The antibody Fv described here covered a mixed surface on a putative addiction module antidote protein from Alphaproteobacteria: an N-terminal loop, helices bearing nonpolar side chains, and a neighbouring acidic patch. All structures and effects on binding were computed, and none of these antibodies was made or assayed.

The target sequence was: MALETTRFDIQDHLKSRDEQVAYLEAALDEGDPSFIAVALGDIARARGVTKLAQEAGISRETIYKTFRQGGNPTLETISAVTKALGLKLALVAA

The starting antibody was: VH: QITLKESGPTLVKPTQTLTLTCTVSGFSMAFIDFHWIRQPPGKALEWLGVIWFDDDKDYNAAFMSRLTITKDNSKNQVVLTMNNMDPVDTATYYCARHLANYGFFTYWGQGTLVTVSS VL: DIQMTQSPSSLSASVGDRVTITCKASQDISNNLAWYQQKPGKAPKLLIYDASYRRTGVPDRFSGSGYGTDFTFTISSLQPEDIATYFCQQDYSLPLTFGQGTKLEIK

A model of the two together, with the target as the first chain:
């Protein structure tokens, strides 16, 4: 069996707020919106998709469809999810 | 601005140990995997190894007996040590990074040419 | 180890031409394939990841497709600044392996 390039269930490393924020910051550094969408999806699965959907006021289907590779969540969806995660959207100069 | 920069000797004699340092800036090393990759003149890139974000390591079997990769988060450094250098190891050596759970490289250092000759 | 075989090894084309480069993996790698551009004396630059996703900031003329073992990279209308070597990389399993490259020249 060949070693896979993805060796971790990343969800096991996303249990605390500090870990979740660090992961999002790393994803933001990649500069492509799809990395952010995937990172939010990973965090959603680590915290419980049903619970997060309820807290954000969106459907579970929306989370699965938009927070994945190639997904393009709306600003409204990102805002709702980040707020439910206890996070604040901000702009920082490059 | 995210940067990676390789530094170390440009000339090494056969049998000597090569130590290259990749100094990084502009990002936190959390959830980032770092790789060393080399390119012999006129040839394809060769993957040497990785230090994962949790400090575990994997090395290309062709080099694993001679290769050590370490990381010092306090100095923002990733270090390659390669023993028993030979003229065939002449190459440009790159450090590169990716976000955890990816395997393609969004940021590369500029590379450093290491020549192994007597 | 997964071997990545590129075709052609070199290519000469005119500005405005459609350019196609292929990459074949020695086993099924799903969509775990990236394409890079490398100019002389420079580090590789990521253009395409997961076989078909263009990195932000990469011009629309660059595209990729494929799944499994056969992958294609296309420049829809060649520009003078596209002179470079292009190569693929699989990220399905370790060791990571790269195609030998396709040197692209403008005639």
């Amino acid at each position: 069996m060949a070693l896979e390039t993805t060796r971790f269930d990343i969800q096991d490393h996303l249990k605390s707020r500090d870990e979740q924020v660090a992961y999002l910051e790393a994803a933001l550094d990649e500069g492509d919106p799809s990395f952010i969408a995937v990172a939010l999806g990973d965090i959603a699965r680590a915290r419980g998709v049903t619970k997060l959907a309820q807290e954000a006021g969106i459907s579970r289907e929306t989370i699965y469809k938009t927070f994945r590779q190639g997904g393009n969540p709306t600003l409204e969806t990102i805002s709702a999810v980040t707020k439910a995660l206890g996070l604040k959207l901000a702009l920082v100069a490059a | 601005q995210i940067t990676l920069k390789e530094s170390g000797p440009t000339l090494v004699k056969p049998t000597q140990t090569l130590t290259l340092t990749c100094t990084v800036s502009g990002f936190s090393m959390a959830f980032i995997d770092f790789h060393w990759i080399r390119q012999p003149p006129g040839k394809a890139l060769e993957w040497l190894g990785v230090i994962w974000f949790d400090d575990d390591k994997d090395y290309n079997a062709a080099f694993m007996s001679r290769l050590t990769i370490t990381k010092d988060n306090s100095k923002n450094q990733v270090v390659l040590t390669m023993n028993n250098m030979d003229p065939v190891d002449t190459a440009t050596y790159y450090c590169a990074r990716h976000l955890a759970n990816y395997g393609f490289f969004t940021y590369w250092g500029q590379g450093t040419l290491v020549t192994v000759s007597s | 180890d997964i071997q990545m075989t590129q075709s052609p090894s070199s290519l000469s084309a005119s500005v405005g031409d459609r350019v196609t480069i292929t990459c074949k993996a020695s086993q099924d790698i799903s969509n775990n394939l990236a394409w890079y551009q490398q100019k002389p004396g420079k580090a590789p630059k990521l253009l395409i990841y997961d076989a078909s996703y263009r990195r932000t900031g990469v011009p629309d003329r660059f595209s990729g497709s494929g799944y499994g073992t056969d992958f294609t990279f296309t420049i829809s209308s060649l520009q003078p600044e596209d002179i470079a070597t292009y190569f693929c990389q699989q990220d399905y399993s370790l060791p990571l392996t790269f195609g030998q490259g396709t040197k692209l020249e403008i005639k």

Residues are numbered sequentially along each chain. Antibody residues are marked heavy or light, and all others belong to the target.

The first round tried heavy F53->D, which was expected to hurt badly. In CDR-H2, the phenylalanine had rested against target F8, I10 and H13. Aspartate kept only F8, and light L94 also lost its packing against L3. A short, charged side chain was probably a poor substitute for a ring on this largely nonpolar patch, and the starting antibody remained the working design.

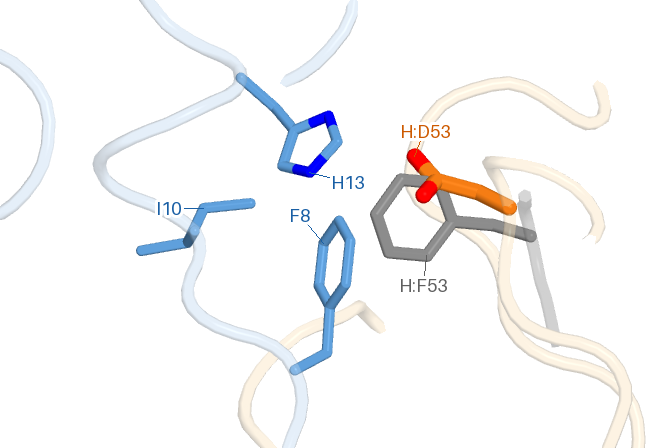
Heavy F53->D is shown beside target F8, I10 and H13, with the old side chain gray, the new one orange and target residues blue. Only one of the repeated predictions is pictured each time, with dashes for its possible hydrogen bonds; the text counts only contacts that most of the models share.

Heavy N101->G, in CDR-H3, was expected to help. The asparagine had packed against target T6, whereas glycine only brushed T6 and F8, and heavy D54 stopped packing against F8. These thinner contacts did not explain the gain, though glycine may have let the loop adopt a more comfortable backbone shape. The replacement entered the working design.

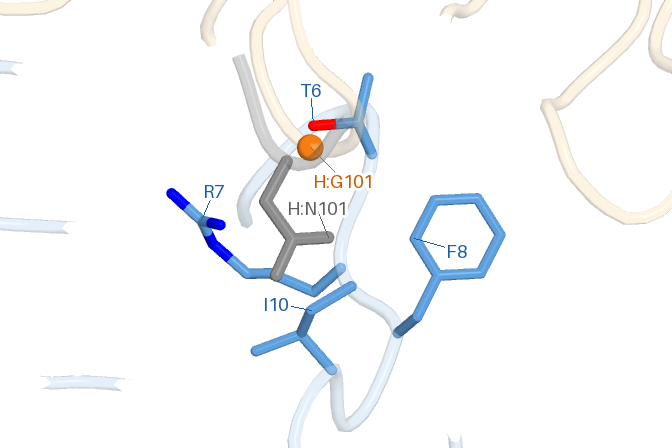
Heavy N101->G is shown with target T6, R7, F8 and I10.

In the same loop, heavy L99->I was expected to make little difference. Both isomers lay against target Y23, A26, A27 and E30, although isoleucine lacked the leucine's backbone hydrogen bond to E30. Similar nonpolar bulk seemed to serve about equally well, and leucine stayed.

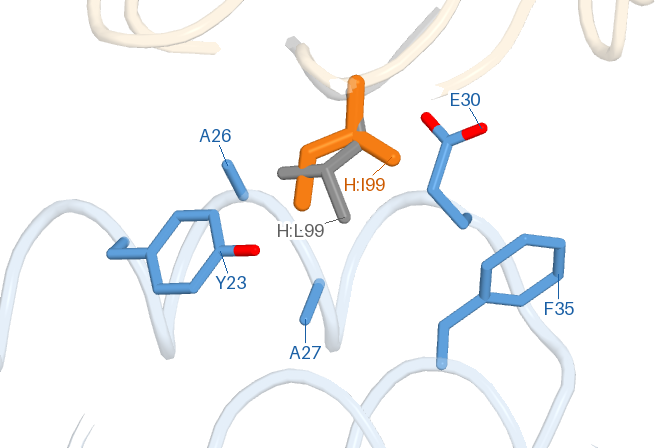
Heavy L99->I appears among target Y23, A26, A27, E30 and F35.

Round four brought heavy F31->V, a CDR-H1 replacement expected to hurt severely. The phenylalanine had nestled among target I10, H13, L14, E19, A22 and Y23. With valine, the antibody could not be placed reliably on the target. The smaller side chain probably could not span the hollow that the ring had filled, and it was set aside.

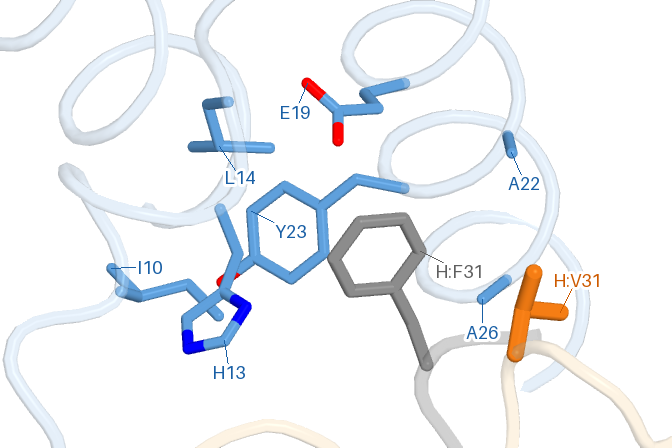
Heavy F31->V is laid onto the earlier design's pose, near target I10, H13, L14, E19, A22 and Y23.

Heavy R97->K, at the base of CDR-H3, was also expected to hurt greatly. Arginine had formed a salt bridge with target E30, while the lysine variant gave no trustworthy binding arrangement. Since lysine preserved the positive charge, the reach and paired hydrogen bonds of arginine's guanidinium group may have mattered. Arginine was retained.

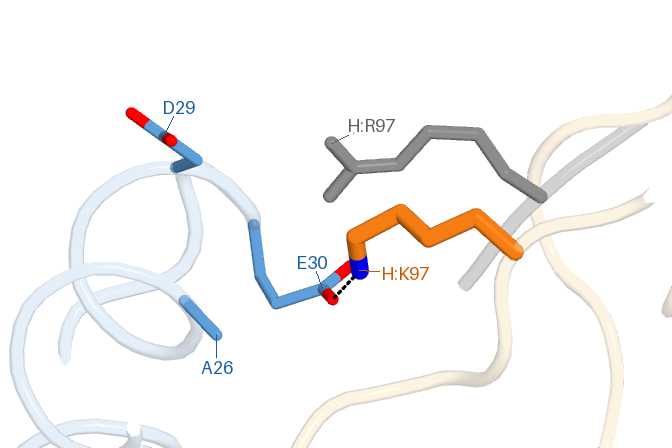
Heavy R97->K is drawn with target A26, D29 and E30.

At the same position, heavy R97->W was expected to do serious harm, and it too was dropped. Again the modelled complex was too uncertain to read. Tryptophan offered a large, flat side chain but no charge to pair with E30. Together, the two replacements suggested that this site needed both arginine's charge and its shape.

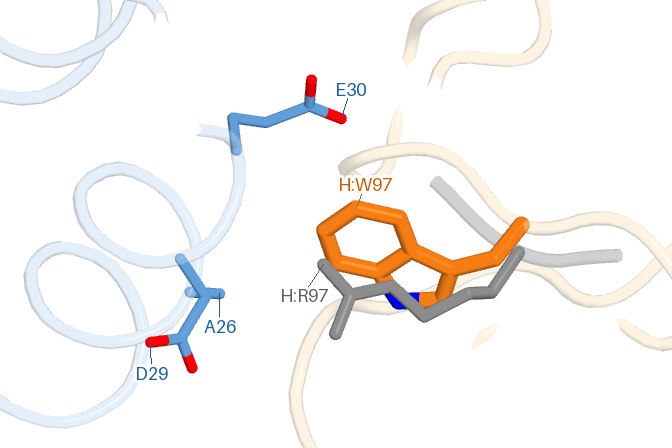
Heavy R97->W is drawn with target A26, D29 and E30.

Round seven combined heavy F31->E, heavy F53->I and light T56->N, a set expected to hurt substantially. The antibody shifted on the target. Glutamate only grazed A22, isoleucine lay against H13, E19 and A22 instead of F8, I10 and H13, and the CDR-L2 asparagine kept just a faint touch on D32. Heavy W52 and heavy D54 gained contacts with H13, but heavy L99 lost Y23, A26 and A27. Removing both rings plausibly unseated the antibody, though no replacement could be blamed alone. None was kept.

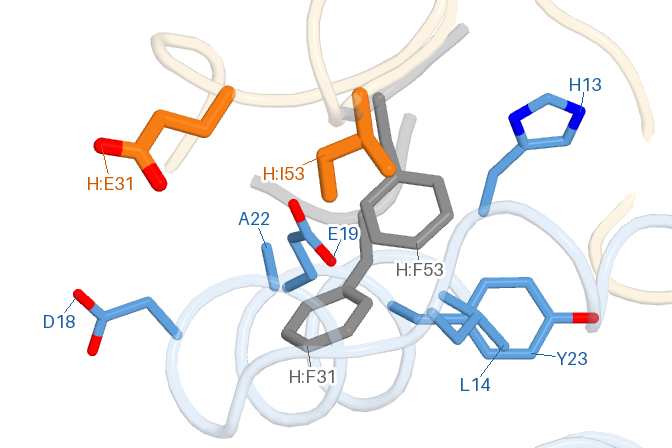
Heavy F31->E and heavy F53->I appear near target H13, E19, A22 and Y23, with the old binder laid onto the new pose.

Next came heavy T106->F in CDR-H3, which was expected to hurt markedly. Threonine had packed against target E30 and hydrogen-bonded to it, and the variant had no dependable placement. Phenylalanine removed the hydroxyl and may have crowded the acidic side chain, so the working design kept threonine.

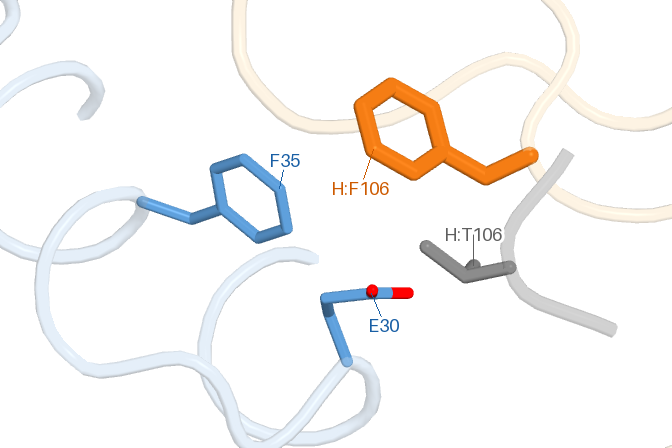
Heavy T106->F is shown beside target E30 and F35.

Heavy W52->Y, heavy Y102->H and light N32->Y were together expected neither to help nor to hurt. In CDR-H2, the new tyrosine lost the tryptophan's packing against target F8. In CDR-H3, histidine only skimmed R7, F35 and V38, where tyrosine had pressed against F35. However, the CDR-L1 tyrosine reached R7 from a previously idle position, light D50 and light D91 formed salt bridges with R7, and light R55 hydrogen-bonded to the E30 backbone. Light-chain gains may have offset heavy-chain losses, and the working design went unchanged.

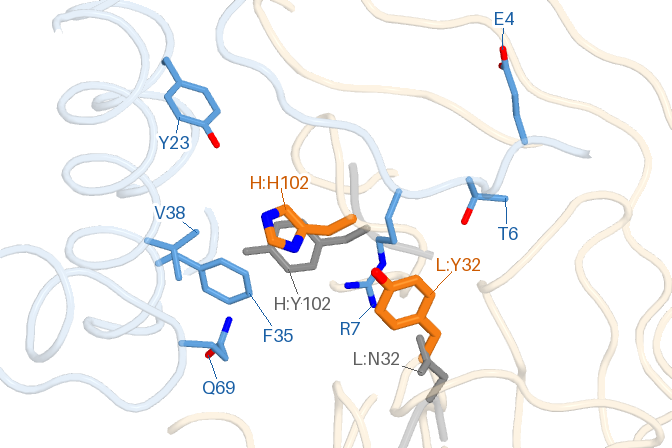
Heavy Y102->H and light N32->Y are shown with target residues including R7, F35 and V38.

Round ten tested heavy A100->P, which was expected to hurt. This CDR-H3 alanine had made no steady target contact. Proline packed against Y23, while heavy L99 gained F35 and heavy Y107 gained E30. The added contacts did not account for the setback; perhaps proline's ring constrained the loop unfavorably. Alanine stayed.

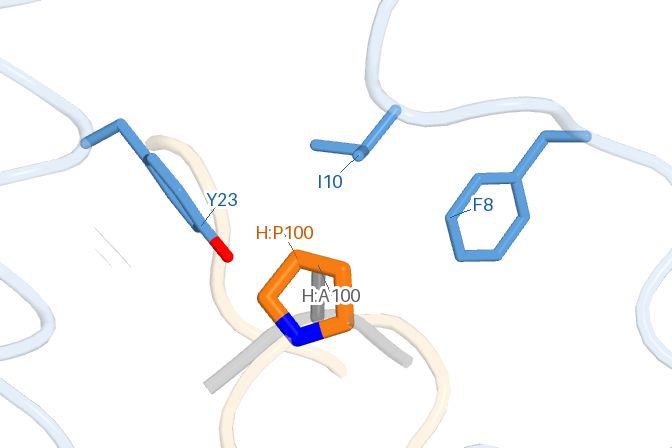
Heavy A100->P appears beside target F8, I10 and Y23.

Heavy F31->T was expected to hurt a great deal and was discarded. As with valine, no credible complex emerged once the ring among target I10, L14, Y23 and their neighbours was gone. Threonine resembles valine in shape but is polar, so lost bulk was the likeliest shared cause.

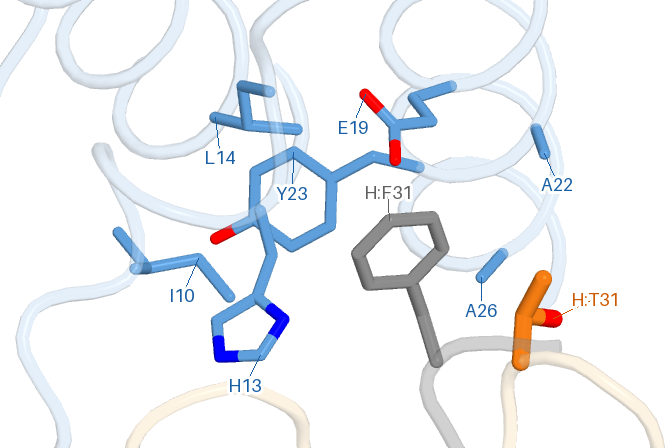
Heavy F31->T is laid onto the earlier design's pose, near target I10, H13, L14, E19, A22 and Y23.

The combination of heavy H98->P, light D50->S and light Y92->N was expected to hurt sharply. Beforehand, the CDR-H3 histidine had lightly touched target E30, the CDR-L2 aspartate had brushed Q69, and the CDR-L3 tyrosine had shared a backbone hydrogen bond with T5. Afterwards, the antibody's position was unresolved. Proline might have distorted the loop beside heavy R97, but the effects could not be separated, and the set was left behind.

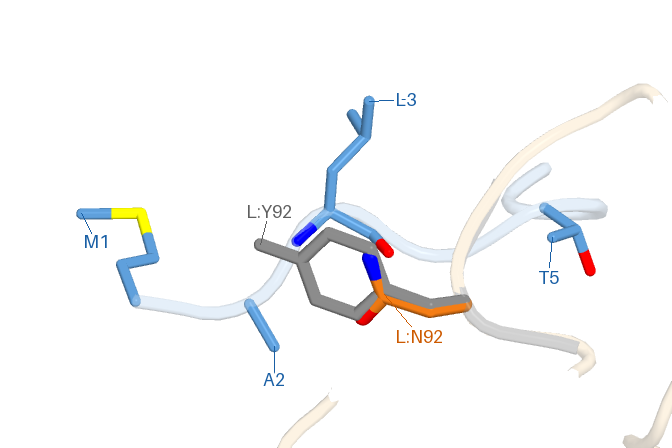
Light Y92->N is laid onto the earlier design's pose, near target M1, A2, L3 and T5.

Heavy D54->N, in CDR-H2, was expected to help. Aspartate had only grazed target H13, and asparagine similarly grazed F8 and H13. The clearer changes lay elsewhere: heavy W52 packed against L3, heavy D58 packed against R7, and heavy G101 formed a backbone-to-backbone hydrogen bond with L3. Removing a charge at nearly constant size may have let the target's N-terminal loop settle closer. Asparagine was carried forward.

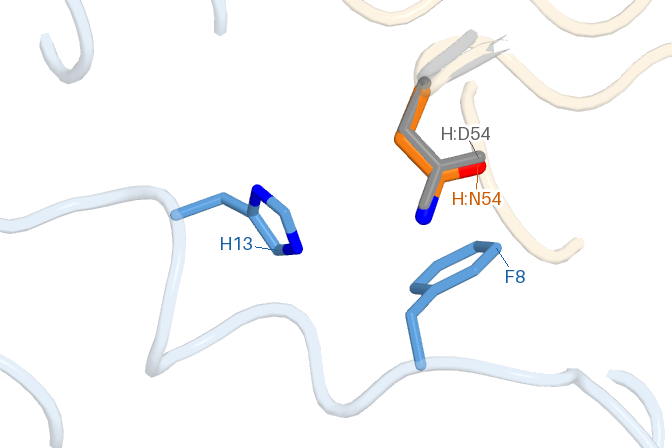
Heavy D54->N is drawn with target F8 and H13.

Round fourteen joined heavy F27->T, light D50->Y and light D91->H, which together were expected to help. The CDR-H1 threonine hydrogen-bonded to target D29, which phenylalanine had scarcely reached. Light Y50 kept the aspartate's hydrogen bond to the M1 backbone and its packing against Q69, but lost the packing against M1 and the bond to Q69. In CDR-L3, light H91 brushed L3, where aspartate had brushed M1 and L3. Heavy Y102 also lost its packing against M1. A polar partner for D29 was a plausible benefit, but the credit belonged to the group, which entered the working design.

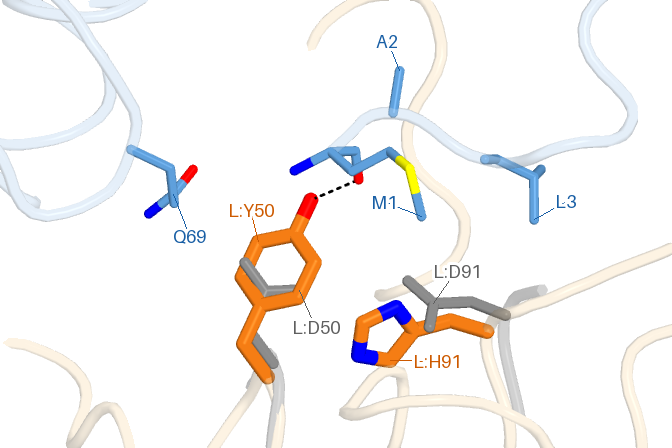
Light D50->Y and light D91->H are shown with target M1, A2, L3 and Q69.

Heavy A30->V, heavy F53->L and heavy G103->Y were jointly expected to hurt considerably. The CDR-H1 valine, like alanine, only skimmed target A22 and A26. Leucine held F8 and H13 but lost I10, and the CDR-H3 tyrosine brushed T6 where glycine had brushed L3. Heavy W52 lost T6, although heavy N54 gained packing against F8 and light R55 bonded to the E30 backbone. Poorer coverage of I10 or added bulk in CDR-H3 could have been responsible. The set was not adopted.

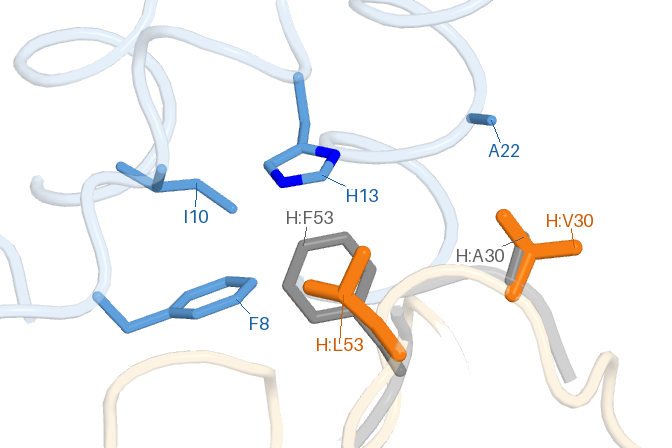
Heavy F53->L and heavy A30->V appear with target F8, I10, H13 and A22.

The best design in the series carried heavy F27->T, heavy D54->N, heavy N101->G, light D50->Y and light D91->H. It was predicted to bind far better than the start, with a confidently modelled interface.

Its sequence was: VH: QITLKESGPTLVKPTQTLTLTCTVSGTSMAFIDFHWIRQPPGKALEWLGVIWFNDDKDYNAAFMSRLTITKDNSKNQVVLTMNNMDPVDTATYYCARHLAGYGFFTYWGQGTLVTVSS VL: DIQMTQSPSSLSASVGDRVTITCKASQDISNNLAWYQQKPGKAPKLLIYYASYRRTGVPDRFSGSGYGTDFTFTISSLQPEDIATYFCQQHYSLPLTFGQGTKLEIK

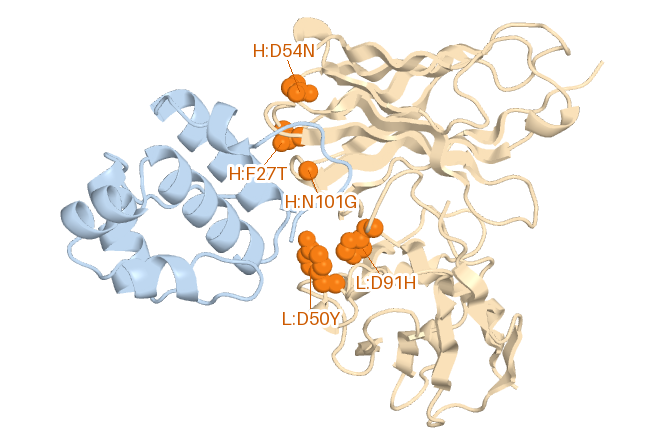
The whole final complex shows the target in pale blue and the antibody in pale orange, with side chains that differ from the start as orange spheres.

For this target, the predictions favored aromatic rings at heavy F31 and heavy F53 against the surface around F8, I10 and Y23, with leucine or isoleucine at heavy position 99. The acidic patch appeared to want specific polar partners: heavy R97 and heavy T106 for E30, and possibly heavy T27 for D29. Near the target's N-terminal loop, the models preferred glycine at heavy position 101 and neutral asparagine at heavy position 54, while light Y50 and light H91 were supported only as part of a group. The predictions argued against shrinking or charging the central aromatic positions, trading heavy R97 even for lysine, placing a bulky ring at heavy position 106, and putting proline at heavy position 100.